Researcher: The target is an ATP-binding protein from Shewanella, possibly a single domain of it: MNTRTFHKQYISNLDASRHAAEDIVPFWQLLALDEGIISQMELCLVEVVNNVFEHAYGNHVGSSFDIRSYLNSKQQLIIEISDYGSAMPKHILDHLPSAAFIEPVEDDPSTWLQSNRGLKIVQQLTDKLEYISKNNCNTFRMLKETL

The starting design is a 79-residue minibinder: GNTLVITVWPARTGLGYYLRVEKKRNGEVIERQRLLFKNAKVLLSSLEKLKAFTTDPVSEIIVYSDEEIEKKVKEILSQ

Modelled complex:
Amino acid sequence: MNTRTFHKQYISNLDASRHAAEDIVPFWQLLALDEGIISQMELCLVEVVNNVFEHAYGNHVGSSFDIRSYLNSKQQLIIEISDYGSAMPKHILDHLPSAAFIEPVEDDPSTWLQSNRGLKIVQQLTDKLEYISKNNCNTFRMLKETL
Amino acid sequence: GNTLVITVWPARTGLGYYLRVEKKRNGEVIERQRLLFKNAKVLLSSLEKLKAFTTDPVSEIIVYSDEEIEKKVKEILSQ
């Protein structure tokens, strides 16, 4: 029975993405999801949680954020990460689909540095990425087909 | 000058290792990058390349992994 919902609140800081992954990956495993999908979604979670710390909260520790995740009736994995910080500028979100993505080359550290790299990874690995900013709450919503 | 803080931890799924590189100037982080490497061999090889690439000294190495990985990471970055 896949009616379970993960919901936990975290304090935003540099380590929150690691702690969130420690909590949510076992939940995704209990949903019997493919390990490749779980690995991709862990990376997406890490990137979005770090985006909340770095952007919404400006590298300031102490504010909270929420993570919700569940498998819906269409077997789509939903992941929602909500914060109460500064909203993502619209021009950044509008440029994600058209922005060039340089795949990191292991032997060339100069390729590791790219503007908005984390959100581009999330866009590539998820089937849908939405950003909703309303009532002083910002939510990244990711959807992944699991079949 | 600038210094580097390096953090390494395994993916919770066990499928690879995260690397975080932070560049600090005057105690403040001015740049932060993250990568996921497929396995320890790839991680360690890439750290050798990073060490060769950067002129900034590494001021801190944080490893949330087993002793073998921690030792190898510190050996590479301490040279």

How does it sit?

Modeller: Every structure and outcome here is computed, and none is measured. The binder's loop residues Arg12 and Thr13 rest on target helices, with backbone hydrogen bonds to target Glu42. Its third strand offers Arg32 and Arg34 to an acidic patch formed by target Glu47 and Glu54, while its strands and first helix surround target Trp112.

Researcher: The first step mutates the binder's third strand, arginine 32 to glutamine and arginine 34 to proline, and its first helix, phenylalanine 53 to proline. What happens?

Modeller: Predicted binding is greatly reduced, and no reliable pose emerges. The arginines supplied salt bridges to the acidic patch, and Phe53 lay against target Pro109 and Ser110. Losing those charges probably hurts, and proline can disrupt both strands and helices, but the effects cannot be separated.

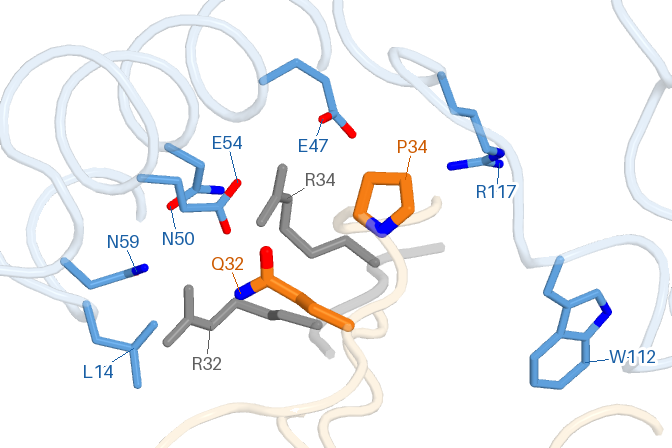
Arginine 32 to glutamine and arginine 34 to proline are overlaid on the earlier pose, old side chains gray and new ones orange, with target residues including Glu47 and Glu54 in blue. Dashes in these pictures mark polar contacts in a single prediction; the description keeps to bonds found in a majority of the models.

Researcher: What about leucine 36 to glutamate, in the third strand?

Modeller: It is far inferior by the score. Leucine rested against target Leu43, whereas the variant cannot be placed with confidence. A charge is probably costly beside that hydrophobic side chain.

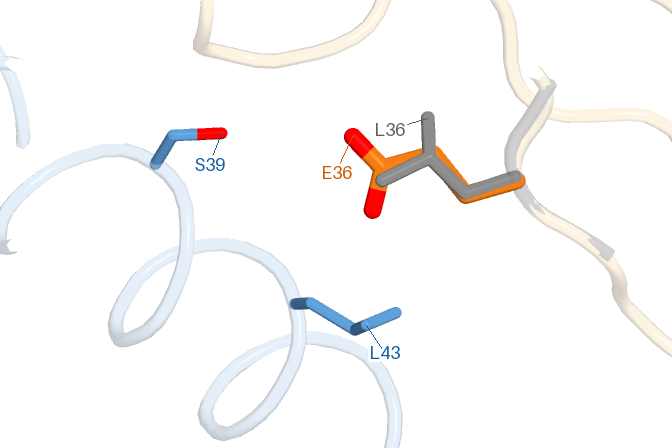
Leucine 36 to glutamate is overlaid on the earlier pose beside target Ser39 and Leu43.

Researcher: And glutamate 22 to lysine, in the second strand?

Modeller: Predicted binding is sharply reduced. The glutamate only grazed target Leu14, yet with lysine the pose becomes uncertain. Direct contacts do not explain this.

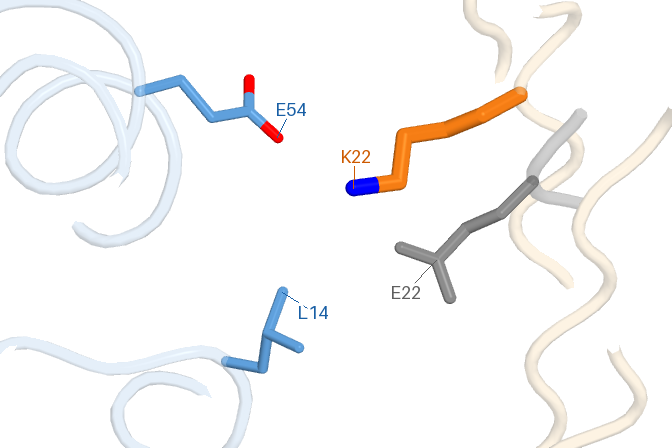
Glutamate 22 to lysine is shown with target Leu14 and Glu54.

Researcher: How does glutamate 22 to valine compare?

Modeller: It is inferior to the start by the score, again without a dependable pose. Removing the negative charge costs less than reversing it, so the glutamate may help balance the binder's nearby arginines.

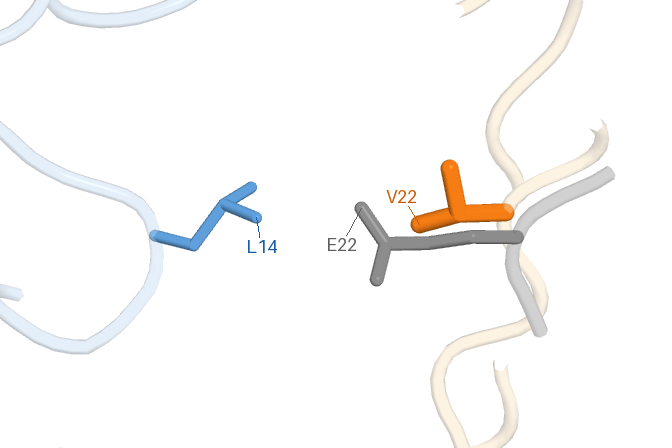
Glutamate 22 to valine appears beside target Leu14.

Researcher: What does leucine 35 to phenylalanine do in the third strand?

Modeller: Predicted binding is about unchanged, so the start remains the running best. The ring keeps leucine's contact with target Trp112 and also reaches Leu113, while binder Arg12 loses touch with target Pro26. The extra bulk brings no evident benefit.

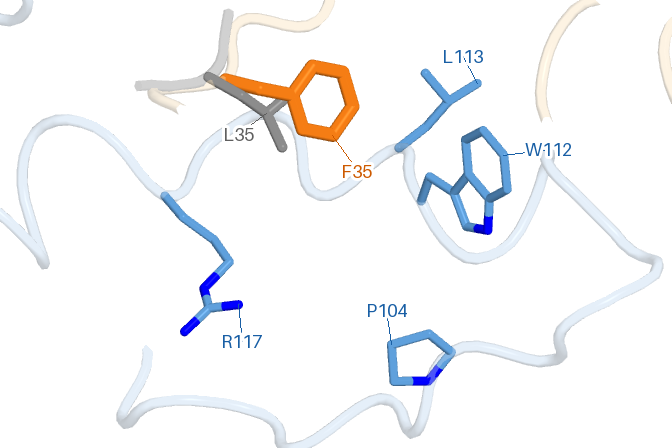
Leucine 35 to phenylalanine is shown among target Pro104, Trp112, Leu113 and Arg117.

Researcher: And arginine 12 to alanine, in the loop?

Modeller: It is far superior by the score and becomes the running best. Alanine gives up target Pro26 but still meets Ala21, Glu22 and Val25, and keeps the backbone hydrogen bond to target Glu42. A methyl group probably fits this partly hydrophobic surface more easily than a long, charged side chain.

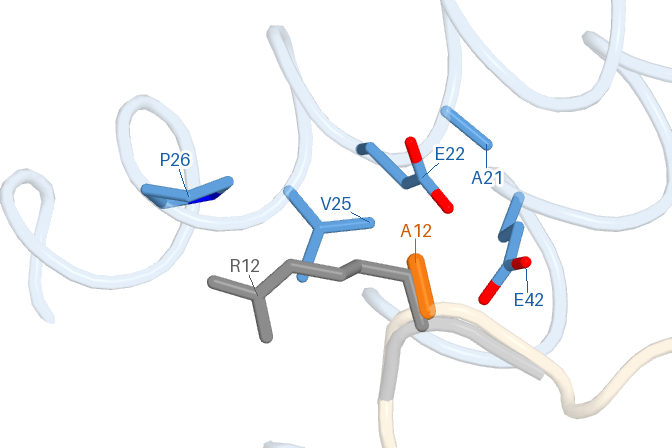
Arginine 12 to alanine is shown with target Ala21, Glu22, Val25, Pro26 and Glu42.

Researcher: What about serine 46 to alanine, in the first helix?

Modeller: Predicted binding is improved, and the mutation is carried forward. Both residues lie against target Trp112. Alanine favors helices and presents a nonpolar surface to the indole ring, either of which could account for the gain.

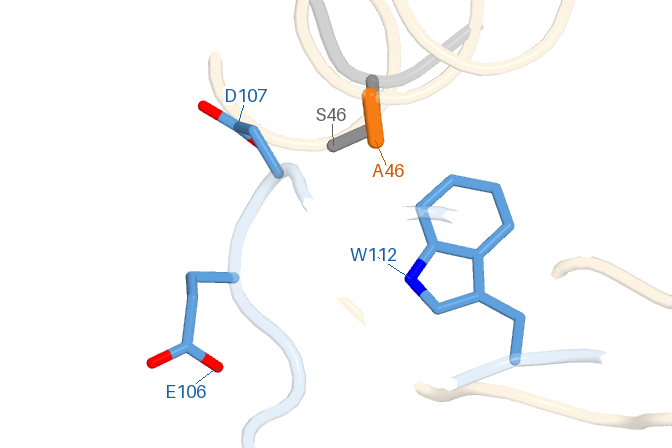
Serine 46 to alanine appears with target Glu106, Asp107 and Trp112.

Researcher: How does alanine 11 to isoleucine fare in the loop?

Modeller: By the score, it is far inferior. Either residue only brushes target Glu42. Elsewhere, binder Thr13 gains a hydrogen bond to target Ser39 and binder Leu35 reaches target Pro104, but binder Ala12 and Leu15 lose target Glu22 and Glu35, respectively. The branched side chain may shift the loop.

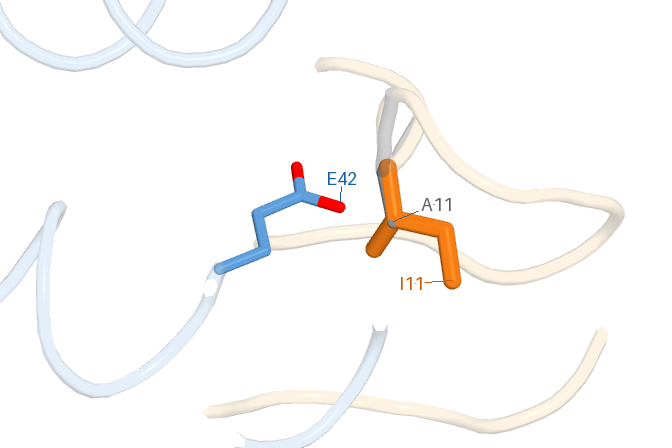
Alanine 11 to isoleucine is shown beside target Glu42.

Researcher: The next step combines leucine 36 to phenylalanine with two first-helix mutations, valine 42 to arginine and serine 45 to arginine. What is the result?

Modeller: It is superior by the score, and all three enter the running best. Valine had no steady target contact and serine hardly reached target Asp107. Now Arg42 forms a salt bridge with target Glu106, and Arg45 with Asp107. Phe36 only skims target Leu43 and Glu106, and binder Gln33 and Phe37 lose contact with target Trp112. Charge pairing with the acidic loop is a plausible cause, though this step isolates no mutation.

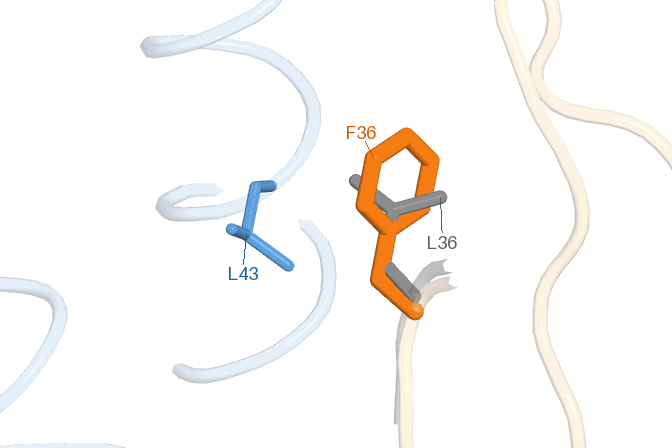
Leucine 36 to phenylalanine is shown beside target Leu43.

Researcher: What about arginine 20 to glutamine in the second strand, glutamate 31 to isoleucine in the third, and lysine 49 to methionine in the first helix?

Modeller: Together they reduce predicted binding. Gln20 loses arginine's hydrogen bond to the backbone of target Leu14. Ile31 still meets target Leu113, and Met49 still meets target Asp107 and Pro109, though without a positive charge. New contacts, from binder Tyr18 to target Leu43 and from binder Gln33 to target Gln114 and Arg117, apparently do not compensate.

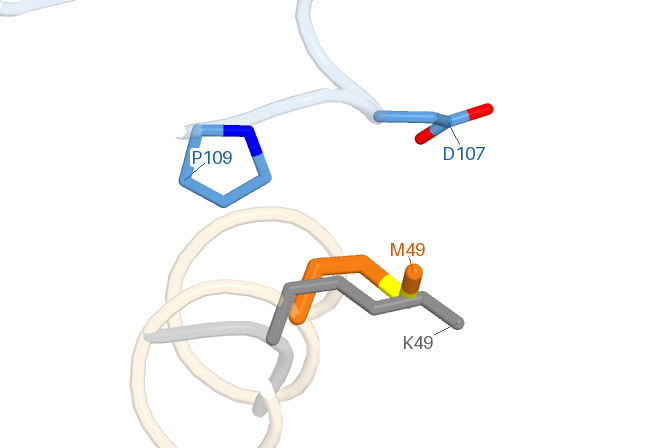
Lysine 49 to methionine appears with target Asp107 and Pro109.

Researcher: And leucine 35 to methionine, arginine 42 to lysine and phenylalanine 53 to glutamine?

Modeller: The score is about level, so the running best stays. Met35 adds target Pro104 and Glu106 to its Trp112 contact, and Lys42 preserves the salt bridge. Gln53 keeps target Pro109 and trades Ser110 for a hydrogen bond to Asp108, while binder Phe37 regains target Trp112. These changes may each be neutral or may offset one another.

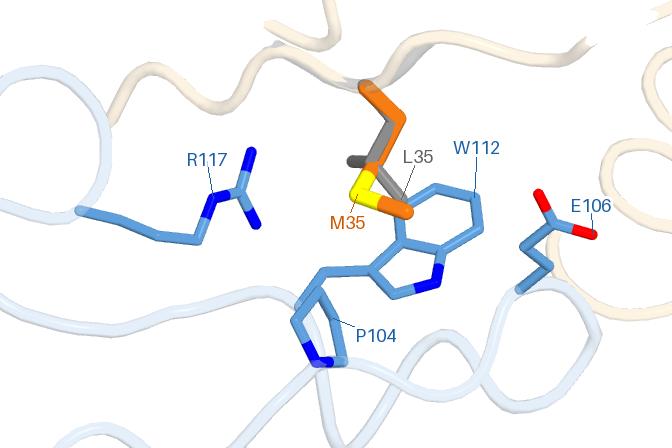
Leucine 35 to methionine is shown among target Pro104, Glu106, Trp112 and Arg117.

Researcher: What does arginine 32 to leucine do alone?

Modeller: Predicted binding is greatly reduced. Leucine still touches target Glu54 but loses the salt bridge to it, the hydrogen bond to Asn59 and the contact with Leu14. Binder Arg20 gains a salt bridge with target Asp15, while binder Leu15 leaves target Glu35. This site appears to need a charged hydrogen-bond donor.

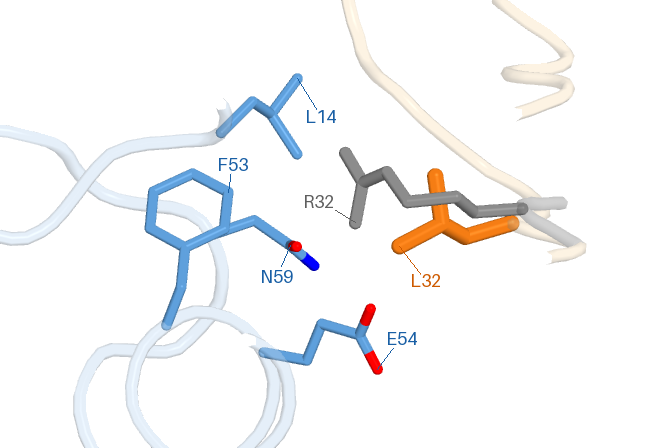
Arginine 32 to leucine is shown with target Leu14, Phe53, Glu54 and Asn59.

Researcher: And tyrosine 18 to phenylalanine, in the second strand?

Modeller: Predicted binding is essentially unchanged, and tyrosine stays. Phenylalanine loses the hydrogen bond to target Glu42, but its ring still lies against Glu42 and Val46 and adds Leu43. The ring seems to matter more than the hydroxyl.

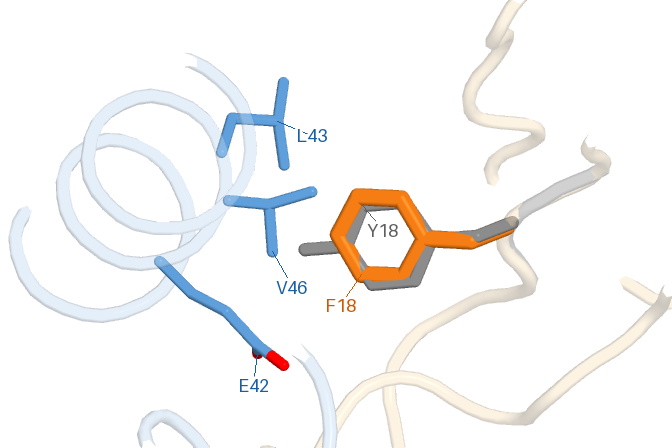
Tyrosine 18 to phenylalanine appears with target Glu42, Leu43 and Val46.

Researcher: How about alanine 12 to valine, arginine 32 to lysine and phenylalanine 36 to leucine?

Modeller: That combination is far inferior by the score. Val12 adds packing against target Glu42, Lys32 keeps the polar bonds but loses target Leu14, and Leu36 settles back against target Leu43. Elsewhere, binder Arg20 and Phe37 gain contacts, while binder Thr13, Leu15 and Arg42 lose packing on target Val25, Glu35 and Glu106, respectively. Crowding in the loop or lysine's shorter reach could be responsible.

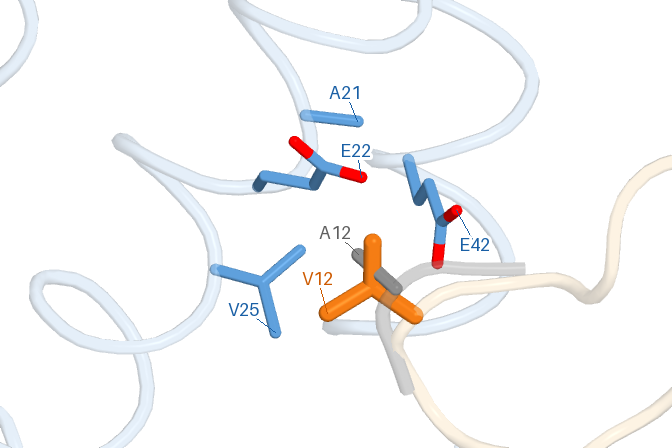
Alanine 12 to valine is shown with target Ala21, Glu22, Val25 and Glu42.

Researcher: What about arginine 45 to lysine?

Modeller: It scores about the same and is not kept. Lysine retains both the packing and the salt bridge with target Asp107, suggesting that either positive side chain serves.

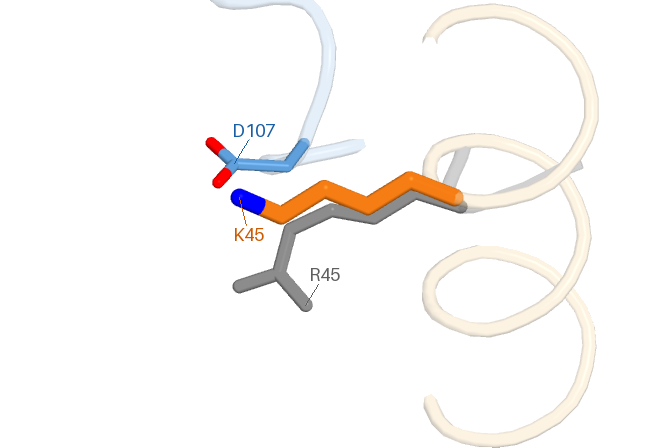
Arginine 45 to lysine is shown beside target Asp107.

Researcher: And threonine 13 to tyrosine, leucine 35 to arginine and alanine 46 to threonine?

Modeller: Predicted binding is strongly reduced. Tyr13 extends the loop's contacts to target Gln29 and Glu35. Arg35 and Thr46 both still meet target Trp112, but Arg35 brings its charge close to target Arg117. Binder Leu15, Glu31 and Phe37 lose contacts too. Repulsion and crowding are plausible, with no single mutation clearly to blame.

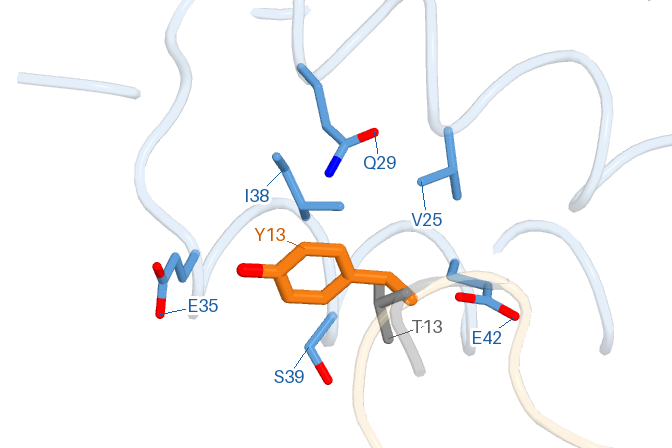
Threonine 13 to tyrosine appears with target residues including Val25, Gln29, Glu35 and Ile38.

Researcher: What does alanine 12 to arginine do in the running best?

Modeller: It is far inferior by the score. Arginine keeps alanine's contacts and reaches target Pro26 again, so touching more of the target need not help. This single mutation supports a preference for a small residue here.

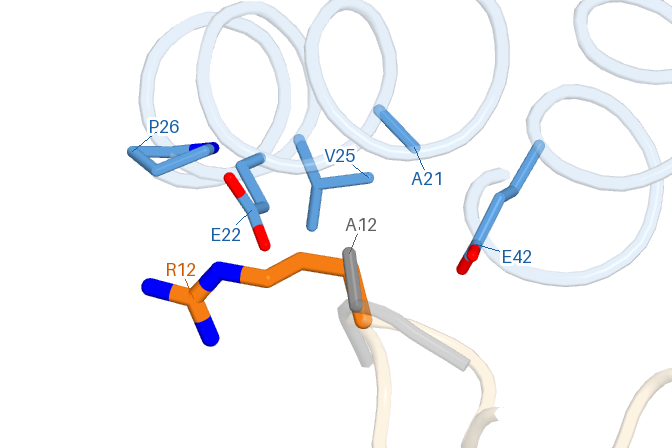
Alanine 12 to arginine is shown with target Ala21, Glu22, Val25, Pro26 and Glu42.

Researcher: And arginine 42 to lysine by itself?

Modeller: Predicted binding is about unchanged, and arginine stays. Lysine gives up packing against target Glu106 but holds the salt bridge, so charge is probably the useful feature.

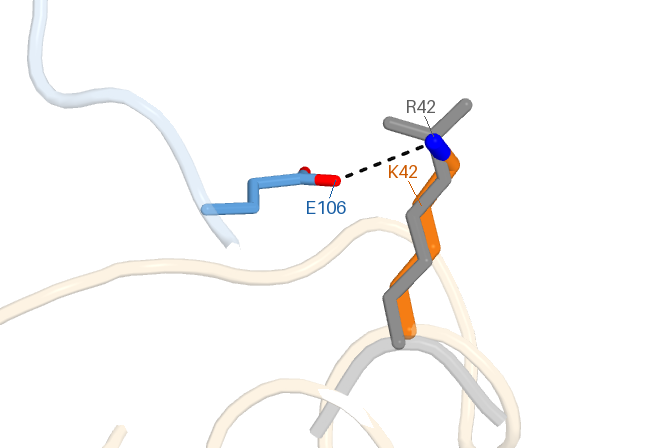
Arginine 42 to lysine appears beside target Glu106.

Researcher: What about alanine 12 to tyrosine, with leucine 50 to valine in the first helix and tyrosine 64 to glutamine in a later loop?

Modeller: The variant is far inferior by the score. Tyr12 reaches target Pro26, as arginine did. Val50 keeps target Trp112 but loses Pro109, and Gln64 replaces packing on target Arg18 with a hydrogen bond. Binder Tyr18, Glu31 and Phe53 also lose some packing. Bulk at position 12 fits the earlier pattern, although the other mutations may contribute.

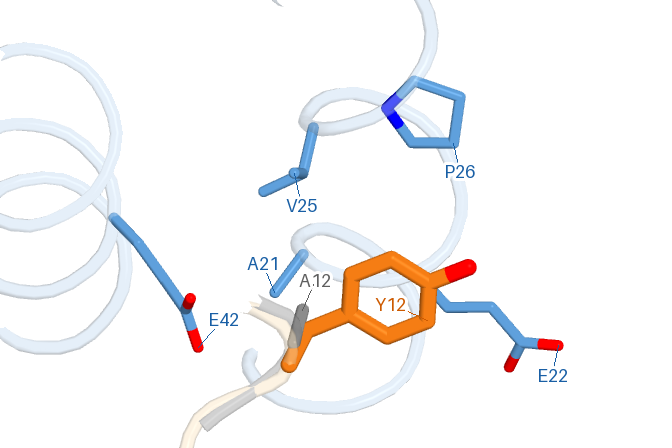
Alanine 12 to tyrosine is shown with target Ala21, Glu22, Val25, Pro26 and Glu42.

Researcher: Which design is best overall?

Modeller: It carries arginine 12 to alanine, leucine 36 to phenylalanine, valine 42 to arginine, serine 45 to arginine and serine 46 to alanine. It is far superior to the start by the score, with a confidently predicted interface.

Its sequence is: GNTLVITVWPAATGLGYYLRVEKKRNGEVIERQRLFFKNAKRLLRALEKLKAFTTDPVSEIIVYSDEEIEKKVKEILSQ

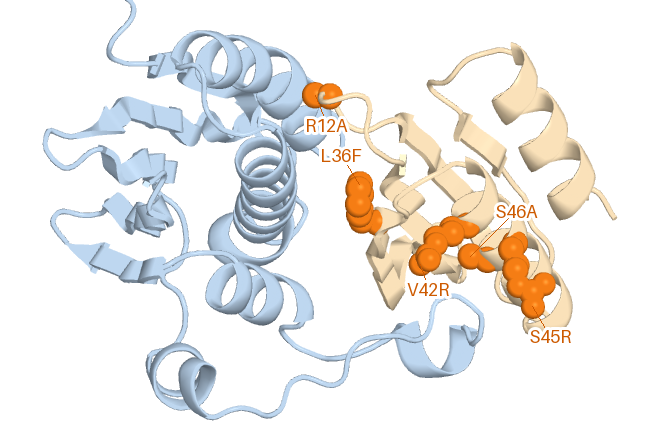
The whole final complex has the target in pale blue and the binder in pale orange, with side chains that differ from the start as orange spheres.

Researcher: What does this target want from a binder?

Modeller: The predictions favor alanine at binder position 12, in a loop whose backbone hydrogen-bonds to target Glu42, and an aromatic ring at 18. They favor arginine at 32 facing target Glu54 and Asn59. Binder Arg34 and Arg20 add polar bonds nearby, though neither is varied alone.

Around target Trp112 they favor nonpolar side chains, with alanine at 46 and leucine or phenylalanine at 35. Arginine or lysine at 42 and 45 suits target Glu106 and Asp107, although the gain there comes in a combined step.

They disfavor bulk at binder positions 11 and 12, a negative charge at 36, leucine at 32, and replacing glutamate at 22 with lysine or valine. Prolines within the strand or helix, and a positive charge beside target Arg117, also look unfavorable, on evidence from combined mutations only.